Editing a minibinder against ribonuclease VapC

The target is the bacterial ribonuclease VapC.

Target sequence: MGMIFDSCIWVGLAAGEVDHQSVIAAAGDAPVFASVISLGELGFGVEICADPAERAVRAAYLQQVEQRPTLEISRHTAAAFSVLAAAVKRAGRSPRPRYNDLWLAAQAIEHGYALLTRNASDFAGLPGLRLATLPGEPRL

Starting binder: MRRRLRLPSGVYEFDEDPSVNILPVHRDEDGLIFVIFFDGKFLIEVFYRGRFIEEFEVESEEEAERIVREAEEEIRRRKRRR

Here is the predicted structure of the unmutated complex.
């Protein structure tokens, strides 16, 4: 079973806010995947950065993340999104405007992978999603 | 409280809280099958090349297992027709 990192994990690693050993401990032997959603979010961070030196640092980090096996958005992802959104509605909840979180969850469901996040509350109540957190951080 | 389906692709467990159980029991290049446990029932949703094909609603593990295997065969048949 594989593991997808939420964008906040990539950002936290880049900023030194997330310890690499904690990520290794959380992932164990699971193969780690990047999401094209997270590449887009990291790329946005590059494009809006006004300071040329900091922008270069962010761009270099994005290039490192791009070397990971990357999950694309496909017709299978769209099917997973539809199933997820319908299940949320059946549980008496509507899909929220945080579409990037829903698409990340849909990728996890499509592949049967876990999602590692620092913000488990952002994914609370999403049916069928396996969440993981860093050691010492709150679980749901 | 967990219910199980035994399929060629593996053993799948479902919690009795149906809102949290969506499992991709089949995924290949063309086909995708989800099993959802909801309200004491198994919903089996079958997609081929991203298009919704069929949905089945059953109450028993044995019926769910049979339907998934039949859906996998249908996916294989569709692949051979191209």
């Amino acid at each position: 079973m594989g593991m997808i990192f939420d964008s906040c994990i990539w950002v936290g690693l880049a900023a030194g806010e997330v310890d690499h050993q904690s990520v290794i401990a959380a992932a164990g032997d699971a193969p780690v995947f990047a999401s094209v959603i997270s590449l887009g979010e990291l790329g946005f961070g590059v494009e809006i950065c006004a300071d040329p030196a900091e922008r270069a640092v962010r761009a270099a980090y994005l290039q490192q993340v791009e070397q990971r096996p990357t999950l694309e958005i496909s017709r299978h992802t769209a099917a997973a999104f539809s199933v997820l959104a319908a299940a949320v509605k059946r549980a008496g909840r509507s899909p929220r405007p945080r579409y990037n979180d829903l698409w990340l969850a849909a990728q996890a469901i499509e592949h049967g992978y876990a999602l590692l996040t620092r913000n488990a509350s952002d994914f609370a109540g999403l049916p069928g999603l396996r969440l993981a957190t860093l050691p010492g951080e709150p679980r749901l | 409280m967990r219910r199980r389906l035994r399929l060629p692709s593996g053993v799948y467990e479902f919690d009795e809280d149906p809102s949290v159980n969506i499992l991709p029991v089949h995924r290949d290049e063309d086909g995708l099958i989800f099993v959802i446990f909801f309200d004491g029932k198994f919903l089996i949703e079958v997609f081929y090349r991203g298009r919704f094909i069929e949905e089945f609603e059953v109450e028993s593990e044995e019926e769910a297992e049979r339907i998934v295997r039949e859906a996998e065969e249908e996916i294989r048949r569709r692949k051979r027709r191209r």

All structures and binding changes here are computed predictions, not laboratory measurements.

1. Binder loop residue Gly50 grazes target Arg75 and His76. Is predicted binding preserved, improved or reduced following p.Gly50Gln? Greatly reduced, so the starting design remains the baseline. The mutant has no reliable placement on the target. The loop may need glycine's small size or backbone freedom.

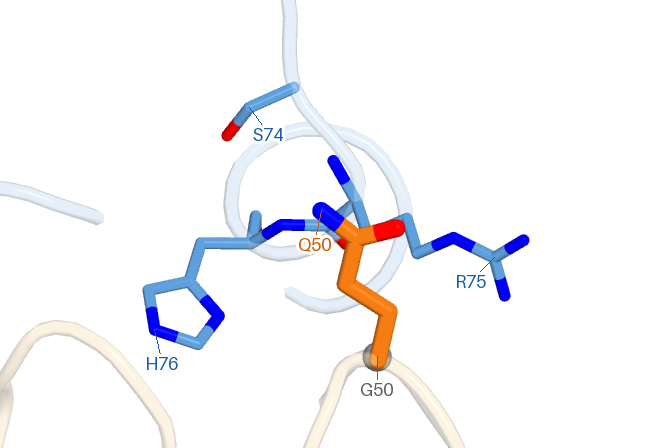
The p.Gly50Gln edit near target Arg75 and His76, with the old side chain gray, the new one orange and target residues blue. Here and below, any dashes link polar atoms that lie close in one sampled model; a bond that most other predictions lack is treated as absent in the text.

2. Pro24, on the binder's third strand, rests against target Glu110 and Gly112. Does p.Pro24Ser enhance predicted binding? No, it reduces it, and the baseline stays. The bound arrangement becomes uncertain, perhaps because a small polar serine offers too little nonpolar surface.

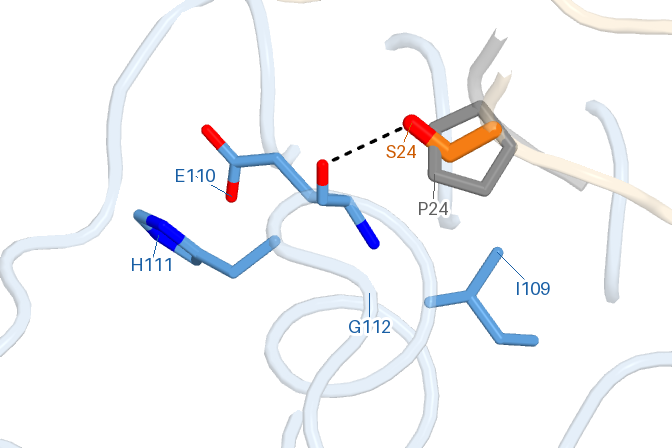
The p.Pro24Ser edit near target Glu110 and Gly112.

3. The p.Pro24Val edit replaces that same proline beside target Glu110 and Gly112. Is this mutant predicted to bind worse than the baseline? No, better, and it becomes the baseline. Val24 meets target Ile109 and Glu110, although binder Val20 loses its backbone hydrogen bond with target Gly128 and binder Ile22 leaves Ile109. Unlike serine, valine is nonpolar and strongly favors strands, which probably suits this site.

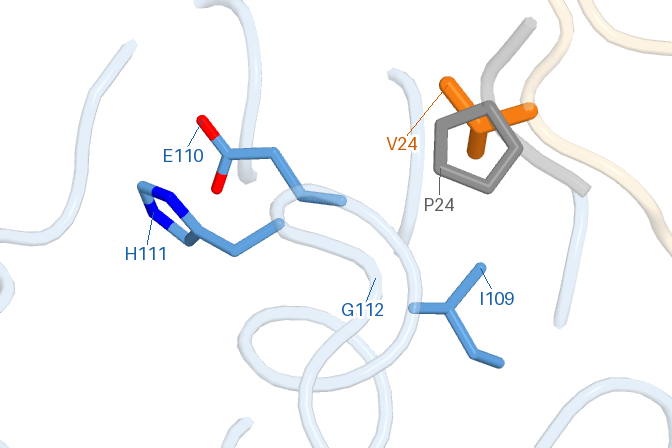
The p.Pro24Val edit near target Ile109 and Glu110.

4. The backbone of binder loop residue Asp28 hydrogen-bonds to target His76. Which is expected to bind more tightly, p.Asp28Thr or the baseline? The baseline, which is kept. Thr28 only brushes His76, and binder Arg27 trades its His76 contact and salt bridge with target Glu110 for contact with target His111 and a bond to the Glu110 backbone. Aspartate may help position this loop.

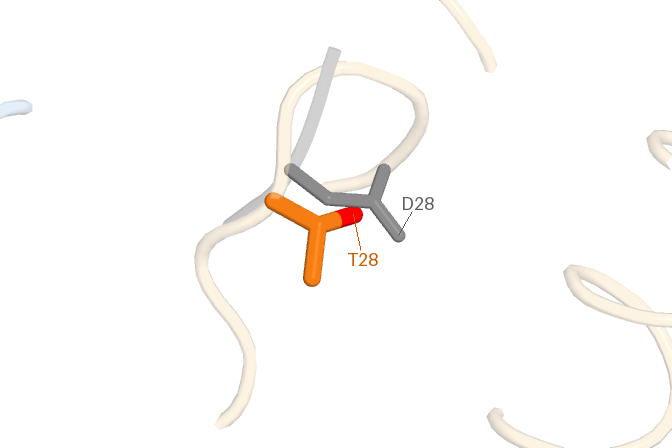
The p.Asp28Thr edit, with no target residue close enough to draw.

5. In a binder loop, Val20 touches target Pro127 and Asn21 hydrogen-bonds to the backbone of target Gly128; fifth-strand Leu43 has no stable contact. What word describes the predicted binding consequence of p.Val20Glu, p.Asn21Arg and p.Leu43Phe? Decline, and a large one, so none is kept. No dependable complex emerges. New charges may suit the surface around Pro127 poorly, but the edits cannot be judged separately.

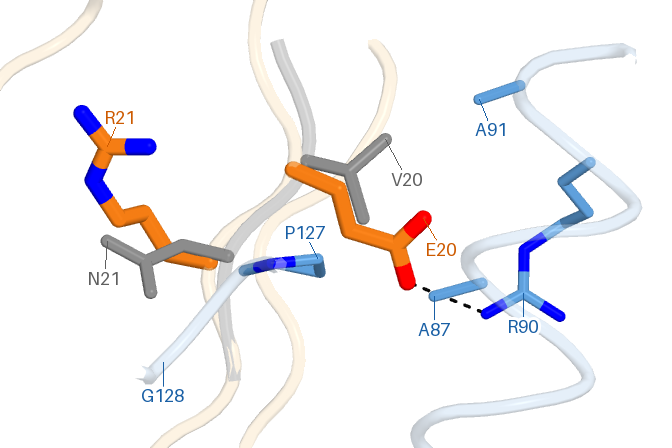
The p.Val20Glu and p.Asn21Arg edits near target Pro127 and Gly128.

6. Glu45, on the binder's fifth strand, just reaches target Val83. How would p.Glu45Leu change modelled engagement? It weakens it sharply, and the baseline stands. The binder's position becomes uncertain. Leucine might seem a natural partner for valine, and the faint original contact does not explain the loss.

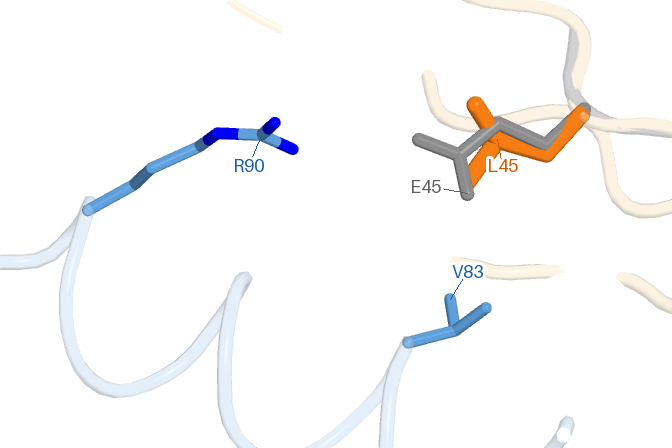
The p.Glu45Leu edit near target Val83 and Arg90.

7. Binder Arg27, on the third strand, lies against target His76 and forms a salt bridge with target Glu110. Binder loop residues Glu29 and Gly50 skim target His76 and Arg75, respectively. Is predicted binding preserved, improved or reduced following p.Arg27Lys, p.Glu29Arg and p.Gly50Ala? Much reduced, and all are dropped. No trustworthy placement results. Lysine keeps arginine's charge but not its reach or bonding geometry, though either loop edit could also be responsible.

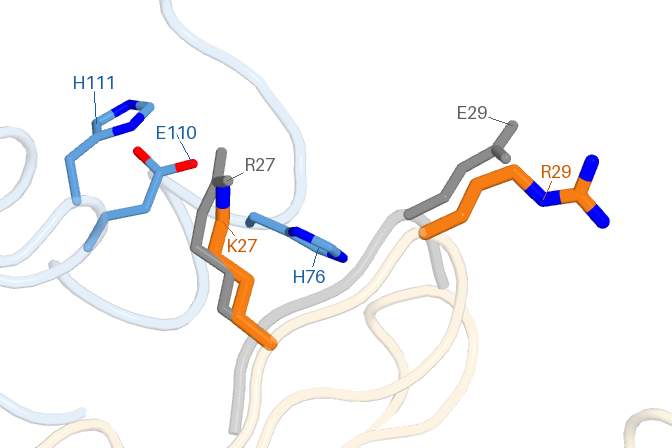
The p.Arg27Lys and p.Glu29Arg edits near target His76 and Glu110.

8. On the binder's fourth strand, Leu32 meets target His76 and Phe38 meets target Arg90; fifth-strand Phe47 covers target Ala79 and Val83. Do p.Leu32Ala, p.Phe38Arg and p.Phe47Tyr enhance predicted binding? No, they reduce it greatly and are discarded. The complex is poorly defined. Lost bulk, repulsion from Arg90 and an added hydroxyl could each disturb packing along this target helix.

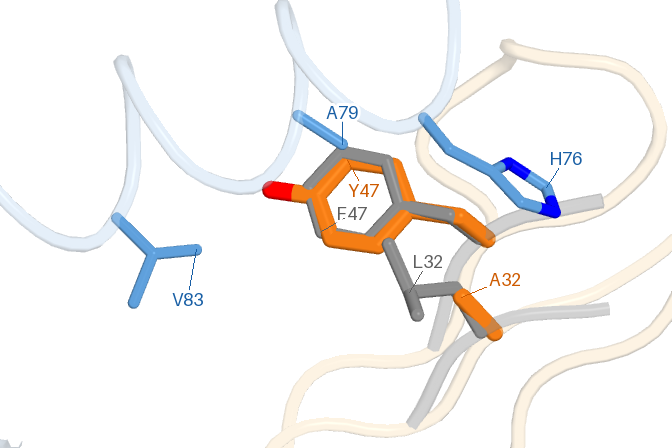
The p.Phe47Tyr and p.Leu32Ala edits near target His76, Ala79 and Val83.

9. Binder Val20 contacts target Pro127, fourth-strand Ile36 contacts target Val83, and second-strand Tyr12 has no lasting target partner. Is the mutant with p.Tyr12Phe, p.Val20Ile and p.Ile36Val predicted to bind worse than the baseline? No, they are comparable, and the baseline is retained. Ile20 adds target Ala87 and Arg90, Val36 eases away from Val83, and Phe12 stays uninvolved. The binder's Glu29 backbone also bonds to target His76. Gains and losses may cancel.

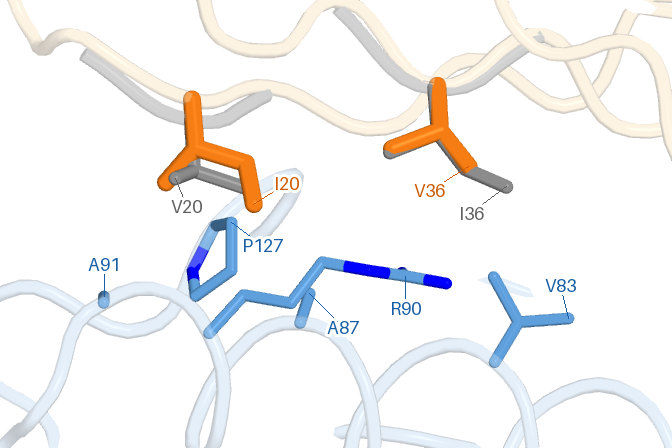
The p.Val20Ile and p.Ile36Val edits near target Val83, Ala87, Arg90 and Pro127.

10. Ile22, on the binder's third strand, nestles among target Val83, Leu84 and Pro127. Which is expected to bind more tightly, p.Ile22Ser or the baseline? The baseline, by far, so Ile22 stays. The mutant cannot be placed reliably. Serine is probably too small and polar for this hydrophobic patch.

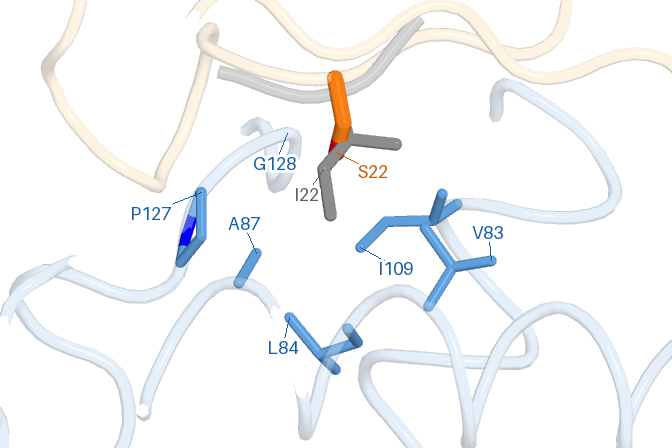
The p.Ile22Ser edit near target Val83, Leu84 and Pro127.

11. Binder Leu32 touches target His76 and binder Ile36 touches target Val83, while sixth-strand Phe52 makes no consistent contact. What word describes the predicted binding consequence of p.Leu32Met, p.Ile36Val and p.Phe52Leu? Improvement, and all three enter the baseline. Met32 spans target His76 and Glu110, Val36 grazes target Val83 and Arg90, and Leu52 remains uninvolved. The binder's Glu29 backbone gains a bond to His76. Methionine's flexible reach may help, though its contribution is not isolated.

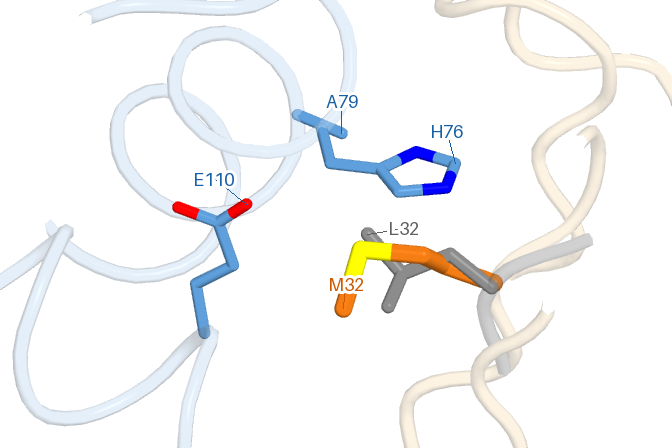
The p.Leu32Met edit near target His76, Ala79 and Glu110.

12. In the binder's loops, Val20 now rests on target Ala87 and Pro127, and the Arg49 backbone bonds to target Arg75; sixth-strand Glu55 has no regular contact. How would p.Val20Phe, p.Arg49Glu and p.Glu55Asp change modelled engagement? They strengthen it, making a new baseline. Glu49 keeps the backbone bond, while neither Phe20 nor Asp55 holds a contact. A negative charge near Arg75 may help, but the contacts themselves do not explain the gain.

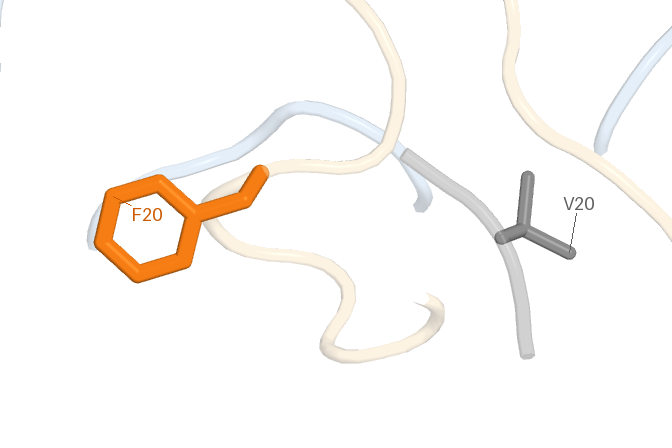
The p.Val20Phe edit, with no target residue close enough to draw.

13. Binder Arg27 engages target His76 and Glu110, and the adjacent Asp28 backbone bonds to His76. Phe34, on the binder's fourth strand, sits against target Ala79, Ala80, Val83 and Ile109. Is predicted binding preserved, improved or reduced following p.Arg27Gln, p.Asp28Ser and p.Phe34Trp? Severely reduced, leaving the baseline unchanged. No clear bound arrangement appears. Glutamine cannot form a salt bridge and tryptophan may crowd the helix, but blame cannot be apportioned.

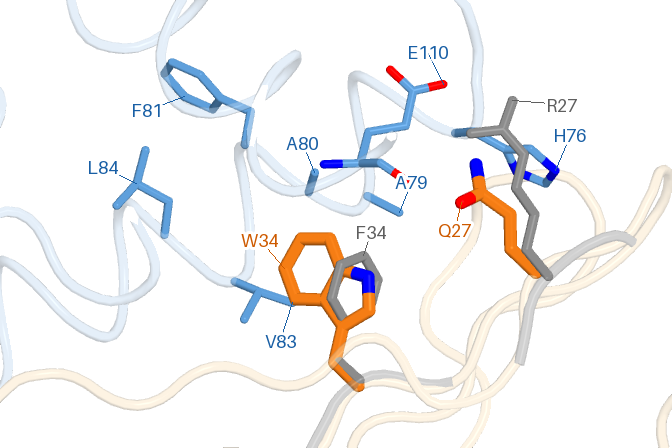
The p.Phe34Trp and p.Arg27Gln edits near target His76, Ala80, Val83 and Glu110.

14. Binder loop residue Pro18 touches target Gly125 and pairs its backbone with target Gly128 and Leu129. Its neighbor Ser19 brushes target Leu129 and Arg130, while binder Arg27 holds target His76 and Glu110. Do p.Pro18Val, p.Ser19Arg and p.Arg27Met enhance predicted binding? No, it falls steeply, and they are dropped. The placement is unreliable, possibly reflecting a looser loop, repulsion from Arg130 or the missing salt bridge.

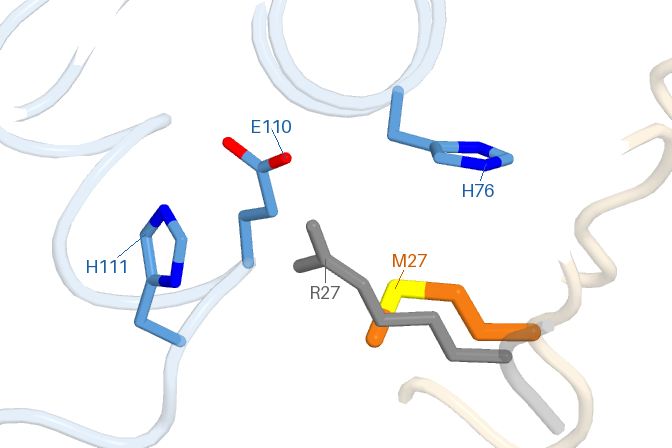
The p.Arg27Met edit near target His76, Glu110 and His111.

15. Binder Phe20 has no stable contact, Val24 meets target Ile109 and Glu110, and the binder's Glu49 backbone bonds to target Arg75. Is the mutant with p.Phe20Val, p.Val24Leu and p.Glu49Arg predicted to bind worse than the baseline? Yes, far worse, and it is set aside. Val20 reaches target Ala87, Ala91 and Pro127, and binder Ile22 gains packing. However, Leu24 loses Ile109, Arg49 loses the bond, and binder Pro18 releases target Gly125 and Gly128. The added packing apparently cannot offset these losses.

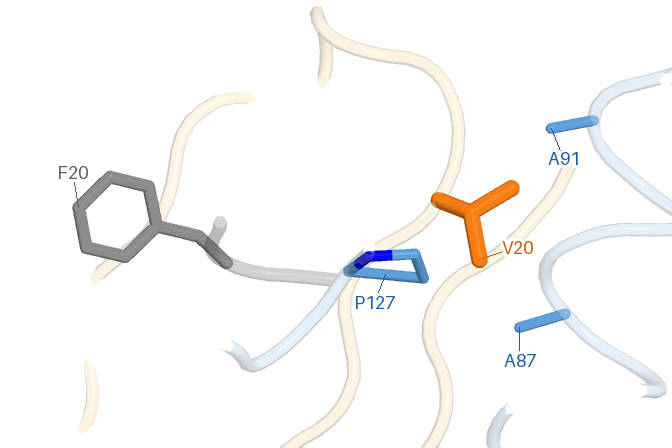
The p.Phe20Val edit near target Ala87, Ala91 and Pro127.

16. Binder Pro18 and Asn21 hydrogen-bond to the target loop around Gly128, and the binder's Glu29 backbone bonds to target His76. Which is expected to bind more tightly, the baseline or the mutant with p.Pro18Ala, p.Asn21Glu and p.Glu29Phe? The baseline, by a wide margin, so it stays. All three positions lose their bonds, although binder Phe20 settles onto target Ala87, Ala91 and Pro127. Proline's rigidity and asparagine's amide may support the loop pairing.

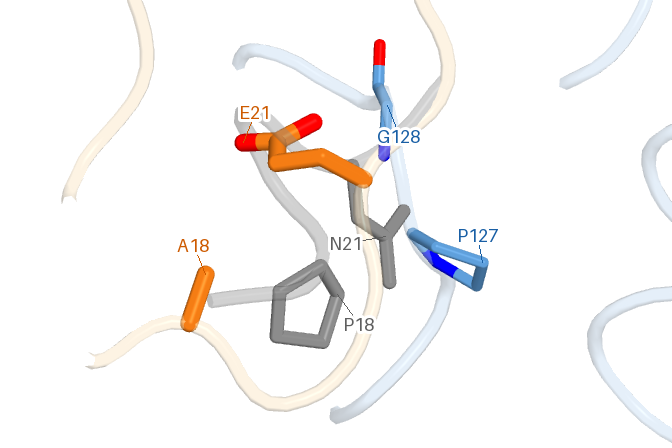
The p.Pro18Ala and p.Asn21Glu edits near target Pro127 and Gly128.

17. Binder Phe47 lies over target Ala79 and Val83. What word describes the predicted binding consequence of p.Phe47Tyr alone? Decline, a steep one, so phenylalanine stays. Tyr47 keeps both partners, while binder Phe34 loses target Ile109. Placing a hydroxyl against this nonpolar surface may be costly or may shift nearby packing.

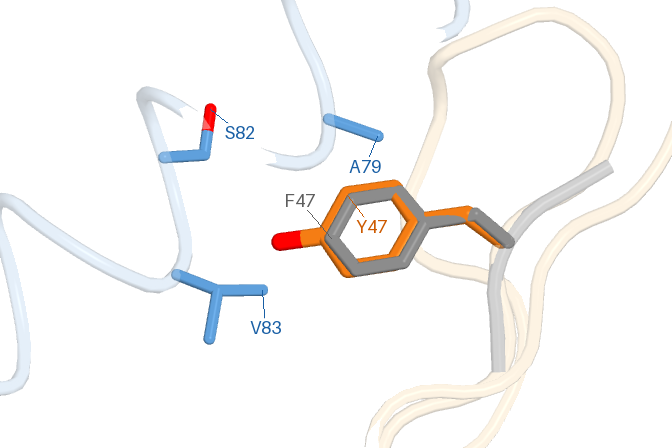
The p.Phe47Tyr edit near target Ala79, Ser82 and Val83.

18. Binder Pro18 and Asn21 hold the target's Gly128 loop, and third-strand Leu23 grazes target Arg130. How would p.Pro18Asp, p.Asn21Leu and p.Leu23Val change modelled engagement? They weaken it greatly and are not kept. Asp18 disengages, Leu21 meets target Val83 and Pro127 without a hydrogen bond, and Val23 meets target Ile109. Binder Ile22, Val24 and Phe34 all lose some packing. The new nonpolar contacts seem a poor substitute for the loop's bonds.

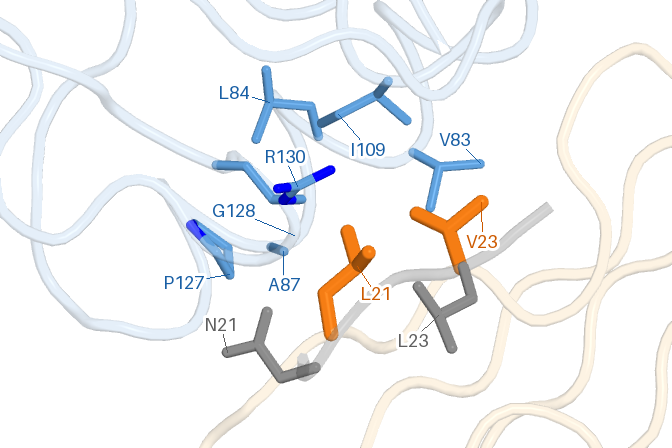
The p.Asn21Leu and p.Leu23Val edits near target Val83, Ile109 and Pro127.

19. Binder Pro18 pairs with target Gly128 and Leu129, binder Phe38 leans on target Arg90, and binder Phe47 covers target Ala79 and Val83. Is predicted binding preserved, improved or reduced following p.Pro18Asp, p.Phe38Arg and p.Phe47Tyr? Heavily reduced, and the baseline holds. No convincing complex forms. The tyrosine edit is harmful alone and might suffice, though losing proline and bringing positive charge near Arg90 could contribute.

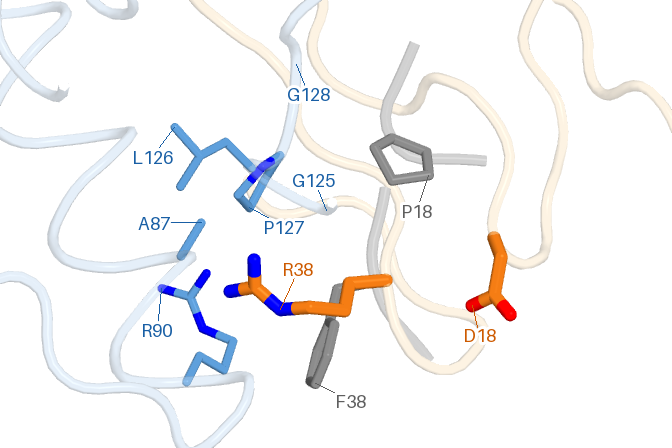
The p.Pro18Asp and p.Phe38Arg edits near target Arg90, Gly125 and Gly128.

The best design is mutant 12, predicted to bind far better than the start. It carries p.Val20Phe, p.Pro24Val, p.Leu32Met, p.Ile36Val, p.Arg49Glu, p.Phe52Leu and p.Glu55Asp.

Final binder: MRRRLRLPSGVYEFDEDPSFNILVVHRDEDGMIFVVFFDGKFLIEVFYEGRLIEDFEVESEEEAERIVREAEEEIRRRKRRR

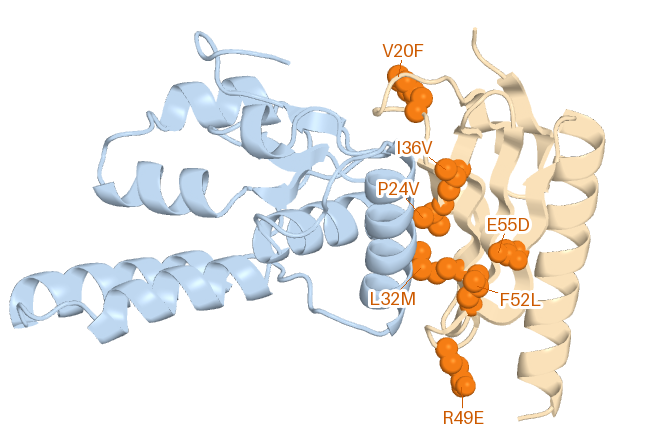
The final complex, with the target pale blue, the binder pale orange and side chains that differ from the start as orange spheres.

Against this target, the predictions favor a nonpolar strand face: binder Ile22, Phe34 and Phe47 around target Val83, Phe38 against target Arg90, and Val24 against target Ile109 and Glu110. That valine is the only improvement isolated by a single edit. At target His76 and Glu110, they favor a salt-bridging arginine at binder position 27, with flexible, nonpolar Met32 alongside.

They also favor loops that keep their hydrogen bonds: binder Pro18 and Asn21 with the target's Gly128 loop, binder Asp28 and Glu29 with target His76, and binder Glu49 with target Arg75. They disfavor serine at binder positions 22 or 24, threonine at 28, leucine at 45, tyrosine at 47 and glutamine at 50. Every mutant replacing binder Pro18, Asn21, Arg27, Phe34 or Phe38 also fares far worse, although those edits always come with others.